# A helical minibinder against a glutaredoxin domain-containing protein

The starting design was an 84-residue minibinder of three helices, with the first two laid against a glutaredoxin domain-containing protein from Armatimonadota.

Target: MASRITLYGKPNHPDVKRLKREMKVMYVEYDVRDPAEDARARQRLADELGAVPAVPIVEVKRADGDGSVFLVNPDEPTLRQSLYSEDILSITAYWV

Starting design: GPTKQEIARAMLPFLEKIIKRIHEQPPSEIMKKAAEEIQKINSRFSRKLQKQGTLSPEQFKEFQQEMEKVLDKAIEENKKAANQ

Predicted starting complex, target first:
Amino acid sequence: MASRITLYGKPNHPDVKRLKREMKVMYVEYDVRDPAEDARARQRLADELGAVPAVPIVEVKRADGDGSVFLVNPDEPTLRQSLYSEDILSITAYWV
Amino acid sequence: GPTKQEIARAMLPFLEKIIKRIHEQPPSEIMKKAAEEIQKINSRFSRKLQKQGTLSPEQFKEFQQEMEKVLDKAIEENKKAANQ
């Protein structure tokens, strides 16, 4: 089952490792794609960003289904805010 | 001016204060609906920021005030319901 989050980058890049750790602490599911080895991923980043950056990219599918938000090597607060904005981290998650 | 990421990052401490205030309340349908409304406001904040590339301080404050208004009203209503 495909995740709403895709992390683009080289597996051993320090910021990829950081982003993986942060998403694990947040208990969010994500897919990983390496643009150096995945031509479709590379083309998608080129189309959306105009280039394939040397830093990791986090794609978040929007809650309303209207495309994605692309975050360029976000720090943890930026990542967390975007996940709240797209209802991946839910303000209501505590309430069952 | 500030970047999209800087503006998004600046909203997080406020949003987390809002979330903390919600979680301090007794669970209820009133508070659940308020949380859902605040989530929609936060989504609109993000959408507008993406479309415009930035927000003025006034626009940023308006989103915060909208969230606070929803929360304050819900807390008051929740107190009334709990006392009945």

Every structure and outcome here was computed, and none was measured at the bench.

Binder helix 1 ran along the target helix bearing P77, R80, Q81 and Y84, then reached a target loop presenting I91, Y94 and W95. Salt bridges joined binder R9 to target D75 and binder E16 to target R80. Helix 2 made a more polar seam, hydrogen bonding to target Q81, S85 and D87 and pairing its R47 with target D64.

## The two helical faces

The first mutant combined S46→N and F63→Y. Binder S46 had only grazed target S85 and E86, and F63, on helix 3, had no lasting contact. Against the starting design, the pair was predicted to make a better binder, and it became the running best. N46 hydrogen bonded to target S82 and rested against S85, while Y63 brushed target Q81. The longer amide probably spanned a gap that serine could not, though either change may have contributed.

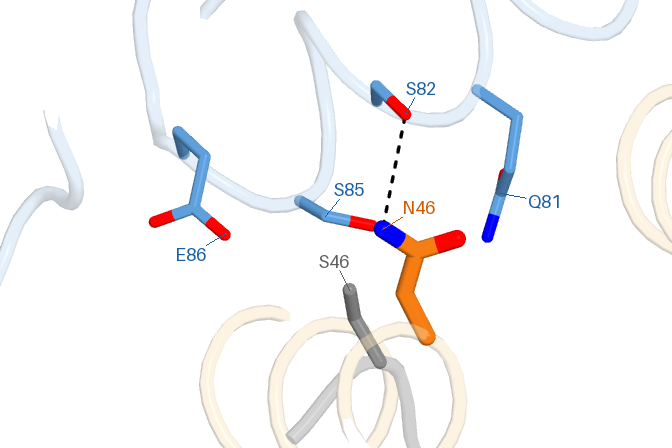
S46→N beside target Q81, S82, S85 and E86, with the old side chain gray, the new one orange and target residues blue. In every panel, a dashed line is a polar contact in that particular model; a bond that most other predictions lack is treated as absent in the text.

Next came L12→A with Q39→M. Binder L12, on helix 1, lay against target P77, R80 and Y84; Q39, on helix 2, hydrogen bonded to the backbone of target S85 and touched D87 and I91. This mutant was predicted to bind far more weakly than the running best. It could not be placed reliably on the target. Lost hydrophobic surface and a lost hydrogen bond were both plausible causes.

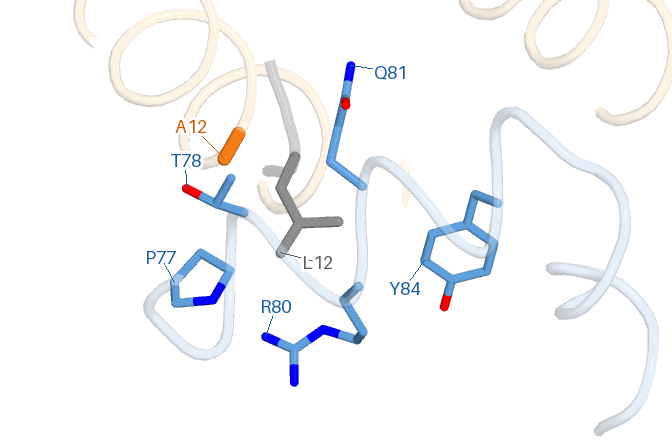
L12→A among target P77, T78, R80, Q81 and Y84.

R9→I and M11→N altered helix 1, where R9 paired with target D75 and leaned on P77, and M11 covered target Q81. Placed in the running best, they shifted predicted binding unfavorably. I9 still met target P77 but could not form the salt bridge, and N11 scarcely reached target Q81, which also lost its hydrogen bond from binder N42. Any of these losses could have mattered.

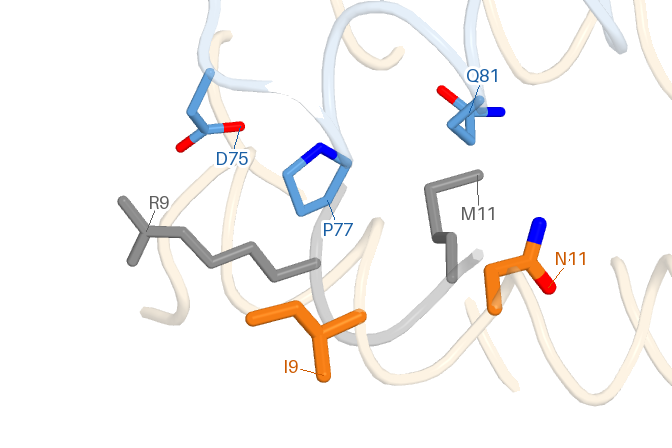
R9→I and M11→N with target D75, P77 and Q81.

On helix 2, A35→E replaced an alanine resting on target T92, and Q50→Y a glutamine skimming target V69, L71 and S82. Against the running best, the pair was predicted to leave a much poorer binder. No dependable pose emerged. Both side chains grew, so crowding was possible, as was a cost for burying the glutamate's charge.

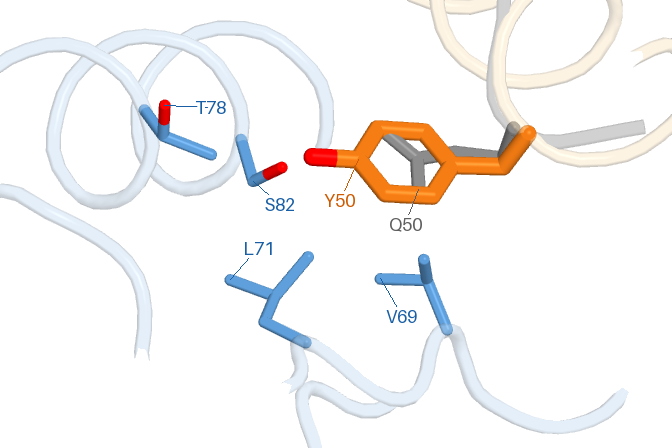
Q50→Y near target V69, L71, T78 and S82.

## The hydrophobic loop and the interface rim

I19→F came with P27→Q. Binder I19, on helix 1, sat against target Y84 and I91, and P27, in the following loop, against target Y94 and W95. This mutant was expected to bind far more weakly than the running best. Its placement was uncertain; the ring may have been too bulky, or the loop too flexible without proline.

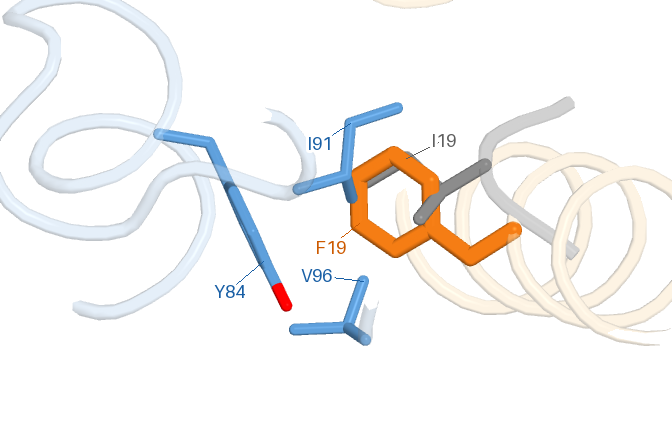
I19→F beside target Y84, I91 and V96.

I19→Y changed only that isoleucine against target Y84 and I91. In the running best, it shifted computed binding sharply for the worse. Again there was no trustworthy pose, but this time one aromatic substitution sufficed, suggesting a space suited to a compact aliphatic side chain.

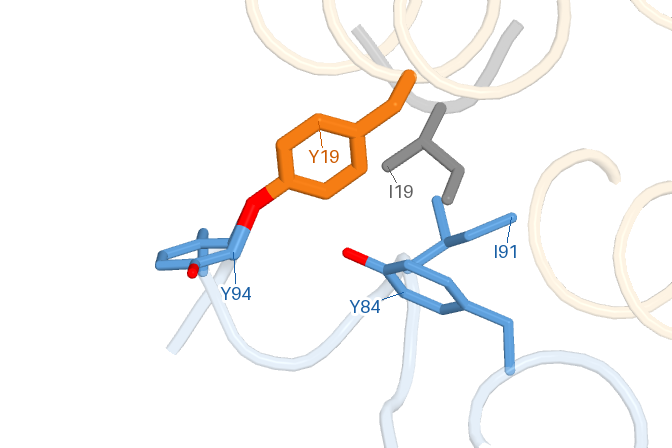
I19→Y beside target Y84, I91 and Y94.

E16→K and R47→Y involved charged positions: binder E16 paired with target R80, and binder R47 paired with target D64 while lying against the like-charged R62. Against the running best, the changes were predicted to give a poorer binder. K16 now put a positive charge near target R80, and Y47 touched target R62 without a salt bridge. Worse charge complementarity was the likely cause.

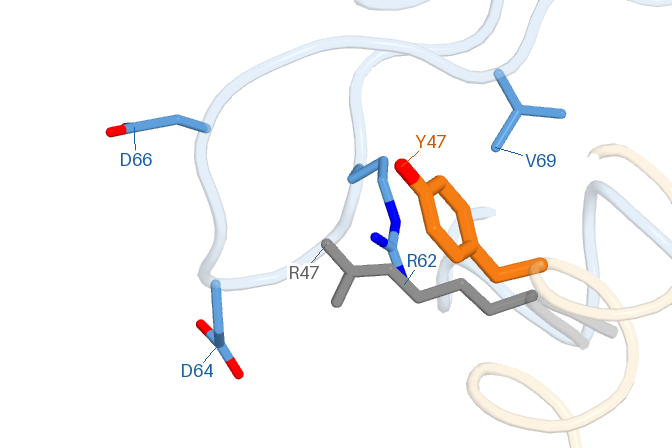
R47→Y among target R62, D64, D66 and V69.

The next mutant carried P27→I, at the proline against target Y94 and W95, and Q50→V, at the glutamine just reaching target V69, L71 and S82. It was predicted to bind much more weakly than the running best. With no reliable pose, contacts could not explain this, though proline may have helped shape the binder's loop.

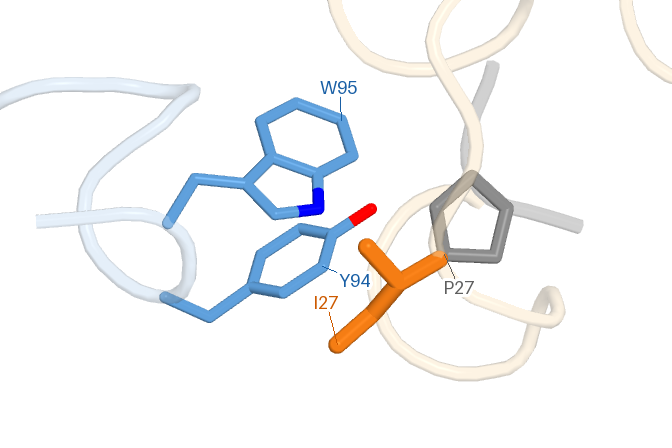
P27→I next to target Y94 and W95.

Y63→S removed the helix 3 ring that brushed target Q81. Placed in the running best, it moved modelled binding unfavorably. Serine made no persistent contact, and binder M11, P27 and K32 lost touch with target Q81, Y94 and W95, respectively. Such scattered losses suggested that the ring supported the binder's own helical packing.

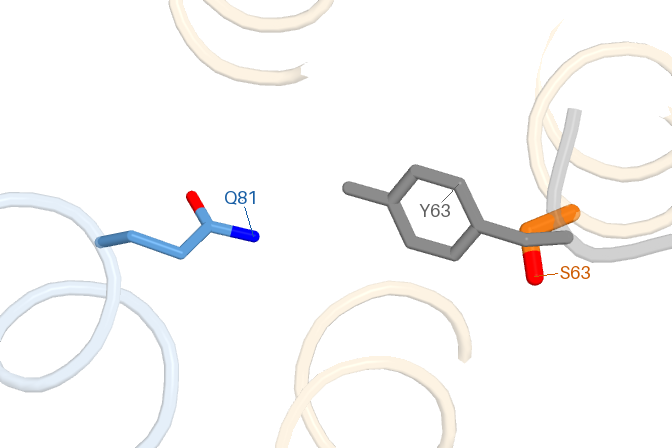
Y63→S with target Q81.

## Along the target helix

L12→I moved the branch point of the side chain lying on target P77, R80 and Y84. Against the running best, it was predicted to give a better binder, and it was carried forward. I12 exchanged target P77 for Q81, binder A8 picked up P77, and binder E16 gained packing and a hydrogen bond with target Y84. The new shape apparently let helix 1 settle more favorably.

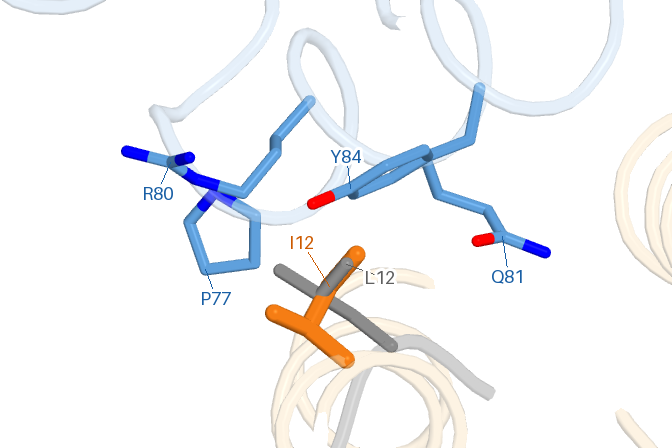
L12→I among target P77, R80, Q81 and Y84.

A8→M was paired with N46→R. Binder A8 sat against target P77 and T78, while binder N46 now touched target Q81 and hydrogen bonded to S82 and S85. This mutant was expected to bind far more weakly than the running best. No clear binding mode was found. Both original residues were already close to the target, so longer ones may not have fitted.

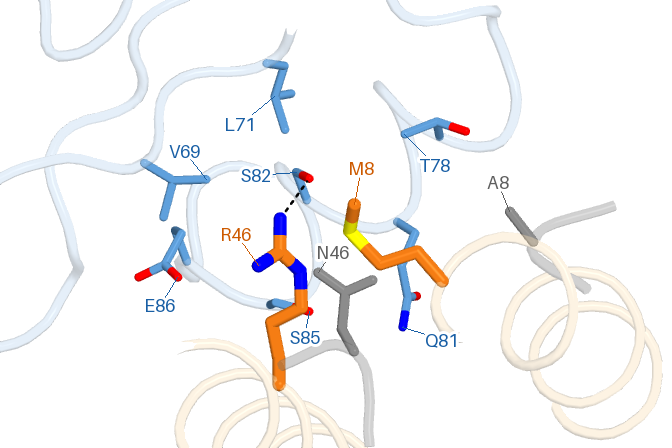
N46→R and A8→M with target V69, L71, T78, Q81, S82, S85 and E86.

E16→W replaced the glutamate that engaged target R80 and Y84. In the running best, it shifted predicted binding very unfavorably. The pose was unresolved, but a bulky, uncharged indole plausibly suited this spot beside an arginine less well than a carboxylate.

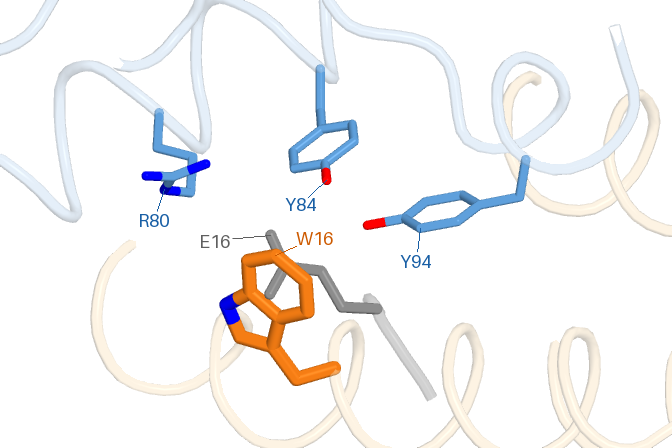
E16→W near target R80, Y84 and Y94.

E16→F changed the same partner of target R80 and Y84, while M31→A shortened a helix 2 methionine resting on target W95. Against the running best, they were predicted to leave a far poorer binder. This mutant also lacked a convincing pose, and the effect of the ring could not be separated from that of losing methionine.

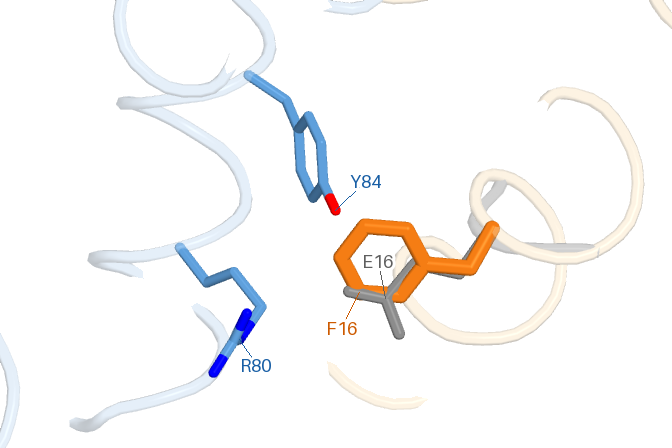
E16→F, laid onto the earlier design's pose, with target R80 and Y84.

R9→N and E16→H followed, at the arginine contacting target D75 and P77 and the glutamate contacting target R80 and Y84. The mutant was computed to bind much more weakly than the running best. N9 still touched target P77 and H16 target Y84, but both salt bridges were gone. New contacts from binder Q5 to target D75 and binder H23 to target W95 apparently could not compensate.

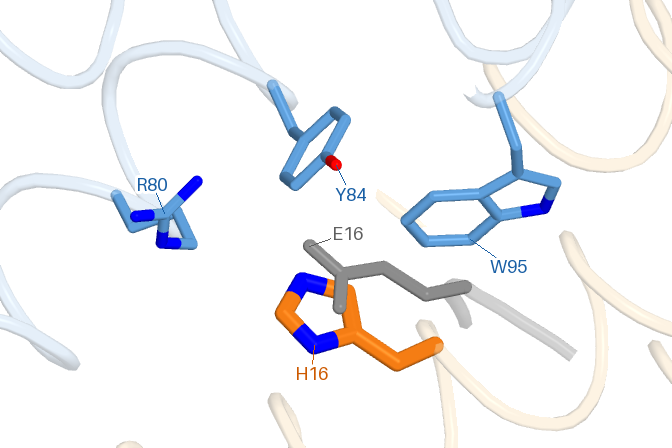
E16→H with target R80, Y84 and W95.

L15→Y replaced a helix 1 leucine on target Y84, and E36→D a helix 2 glutamate on target T92. Placed in the running best, they shifted predicted binding strongly for the worse. Yet Y15 touched target Q81, Y84 and I91 and hydrogen bonded to S85. Meanwhile D36 hardly reached target T92, binder M11 left target Q81, and binder E16 lost its salt bridge. The tyrosine may have made its contacts at its neighbors' expense, although the shorter acid could also have contributed.

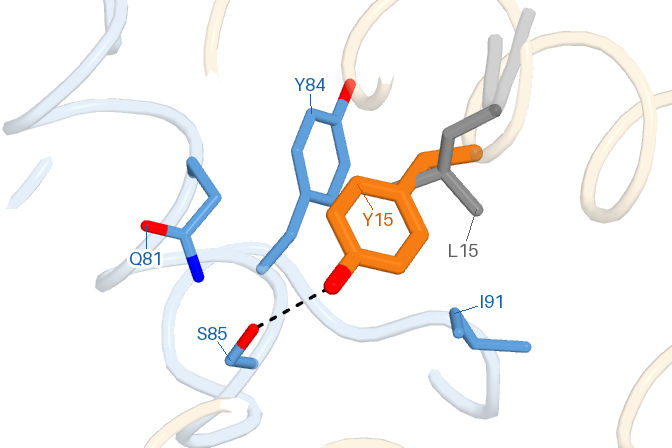
L15→Y among target Q81, Y84, S85 and I91.

I12→F and P13→A changed adjacent helix 1 residues, the first lying on target R80, Q81 and Y84 and the second making no regular contact. Against the running best, they were predicted to make a far better binder, and both were kept. F12 covered target P77 as well as R80, Q81 and Y84. Binder Q5, H23 and A35 gained contacts with target T78, W95 and I91, respectively, though some others lapsed, including the salt bridge from binder E16. The ring probably filled this surface more completely, and removing proline may have regularized the helix; neither change was tested alone.

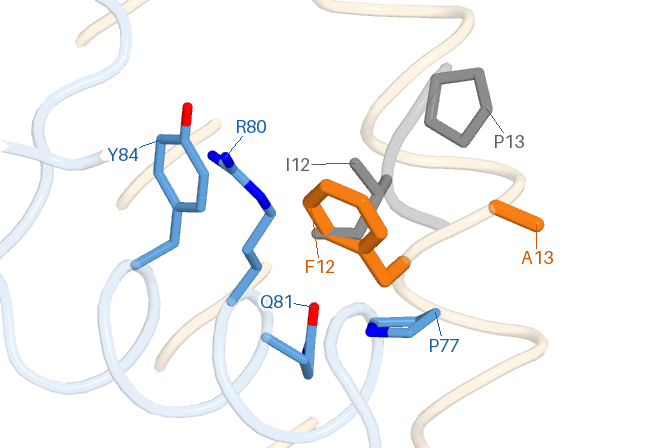
I12→F and P13→A with target P77, R80, Q81 and Y84.

## Around target I91 and W95

K32→S shortened a helix 2 lysine that only grazed target T92. This mutant was predicted to bind about as strongly as the running best, and the change was not kept. S32 merely brushed target W95, consistent with a peripheral position.

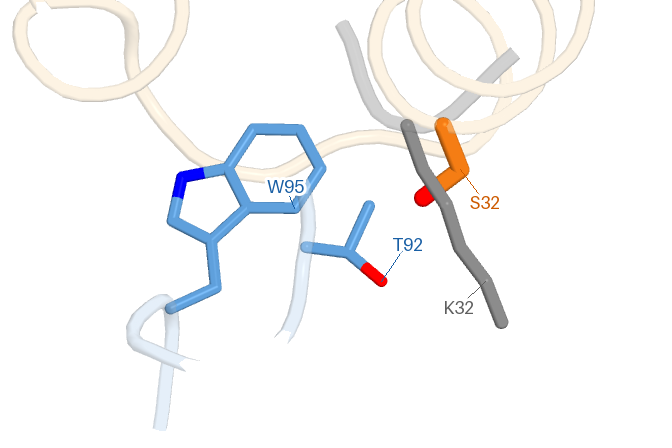
K32→S near target T92 and W95.

I19→W and P27→A replaced the isoleucine against target Y84 and I91 and the proline against target W95. In the running best, they shifted modelled binding very unfavorably. W19 retained target I91 but lost Y84, A27 still met target W95, and binder S43 lost its packing against target S85. A poor fit for rings at binder position 19 again seemed likely, with the loop change a possible contributor.

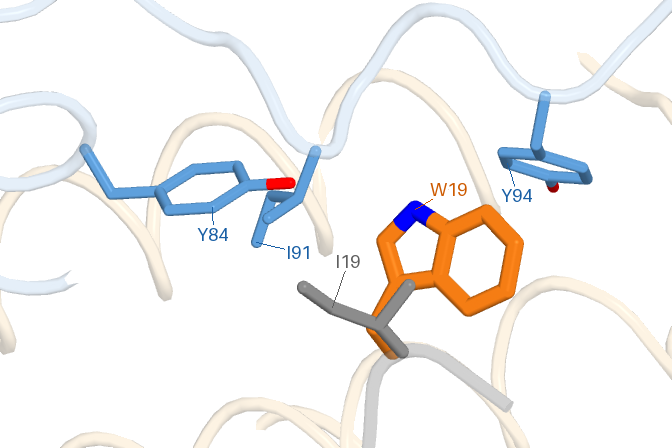
I19→W beside target Y84, I91 and Y94.

## The whole interface

The best design overall carried L12→F (by way of isoleucine), P13→A, S46→N and F63→Y. Its interface was confidently modelled, and it was predicted to bind far better than the start.

Final design: GPTKQEIARAMFAFLEKIIKRIHEQPPSEIMKKAAEEIQKINSRFNRKLQKQGTLSPEQFKEYQQEMEKVLDKAIEENKKAANQ

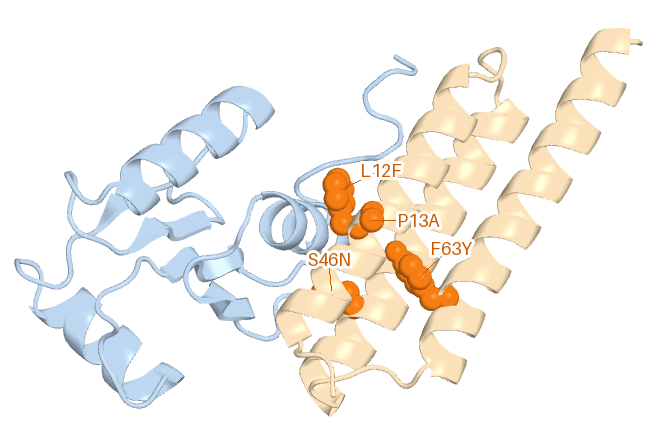
The final complex, with the target pale blue, the binder pale orange and side chains that differ from the start as orange spheres.

For this target, the predictions favored a largely hydrophobic helix 1 face with side chains sized to each site. That meant phenylalanine at binder position 12, followed by alanine, to span target P77, R80, Q81 and Y84, but aliphatic L15 and I19 around target Y84. Binder I22, H23, P27 and M31 gathered around target W95, and an aromatic residue at binder position 63 seemed to brace the fold.

Alongside that face, they favored amides at binder positions 39, 42 and 46, facing target Q81, S85 and D87, and arginines at binder positions 9 and 47, facing target D75 and the D64/D66 pair, respectively. Glutamate was preferred at binder position 16 over every replacement tried, even though its salt bridge was absent from the final model.

The predictions argued most directly against a ring at binder position 19, tryptophan at 16 and serine at 63. On the less certain evidence of paired changes, they also discouraged lengthening binder residues 8, 35 and 46, trimming residue 12 to alanine, replacing P27, or giving up the arginines that met the target's acids.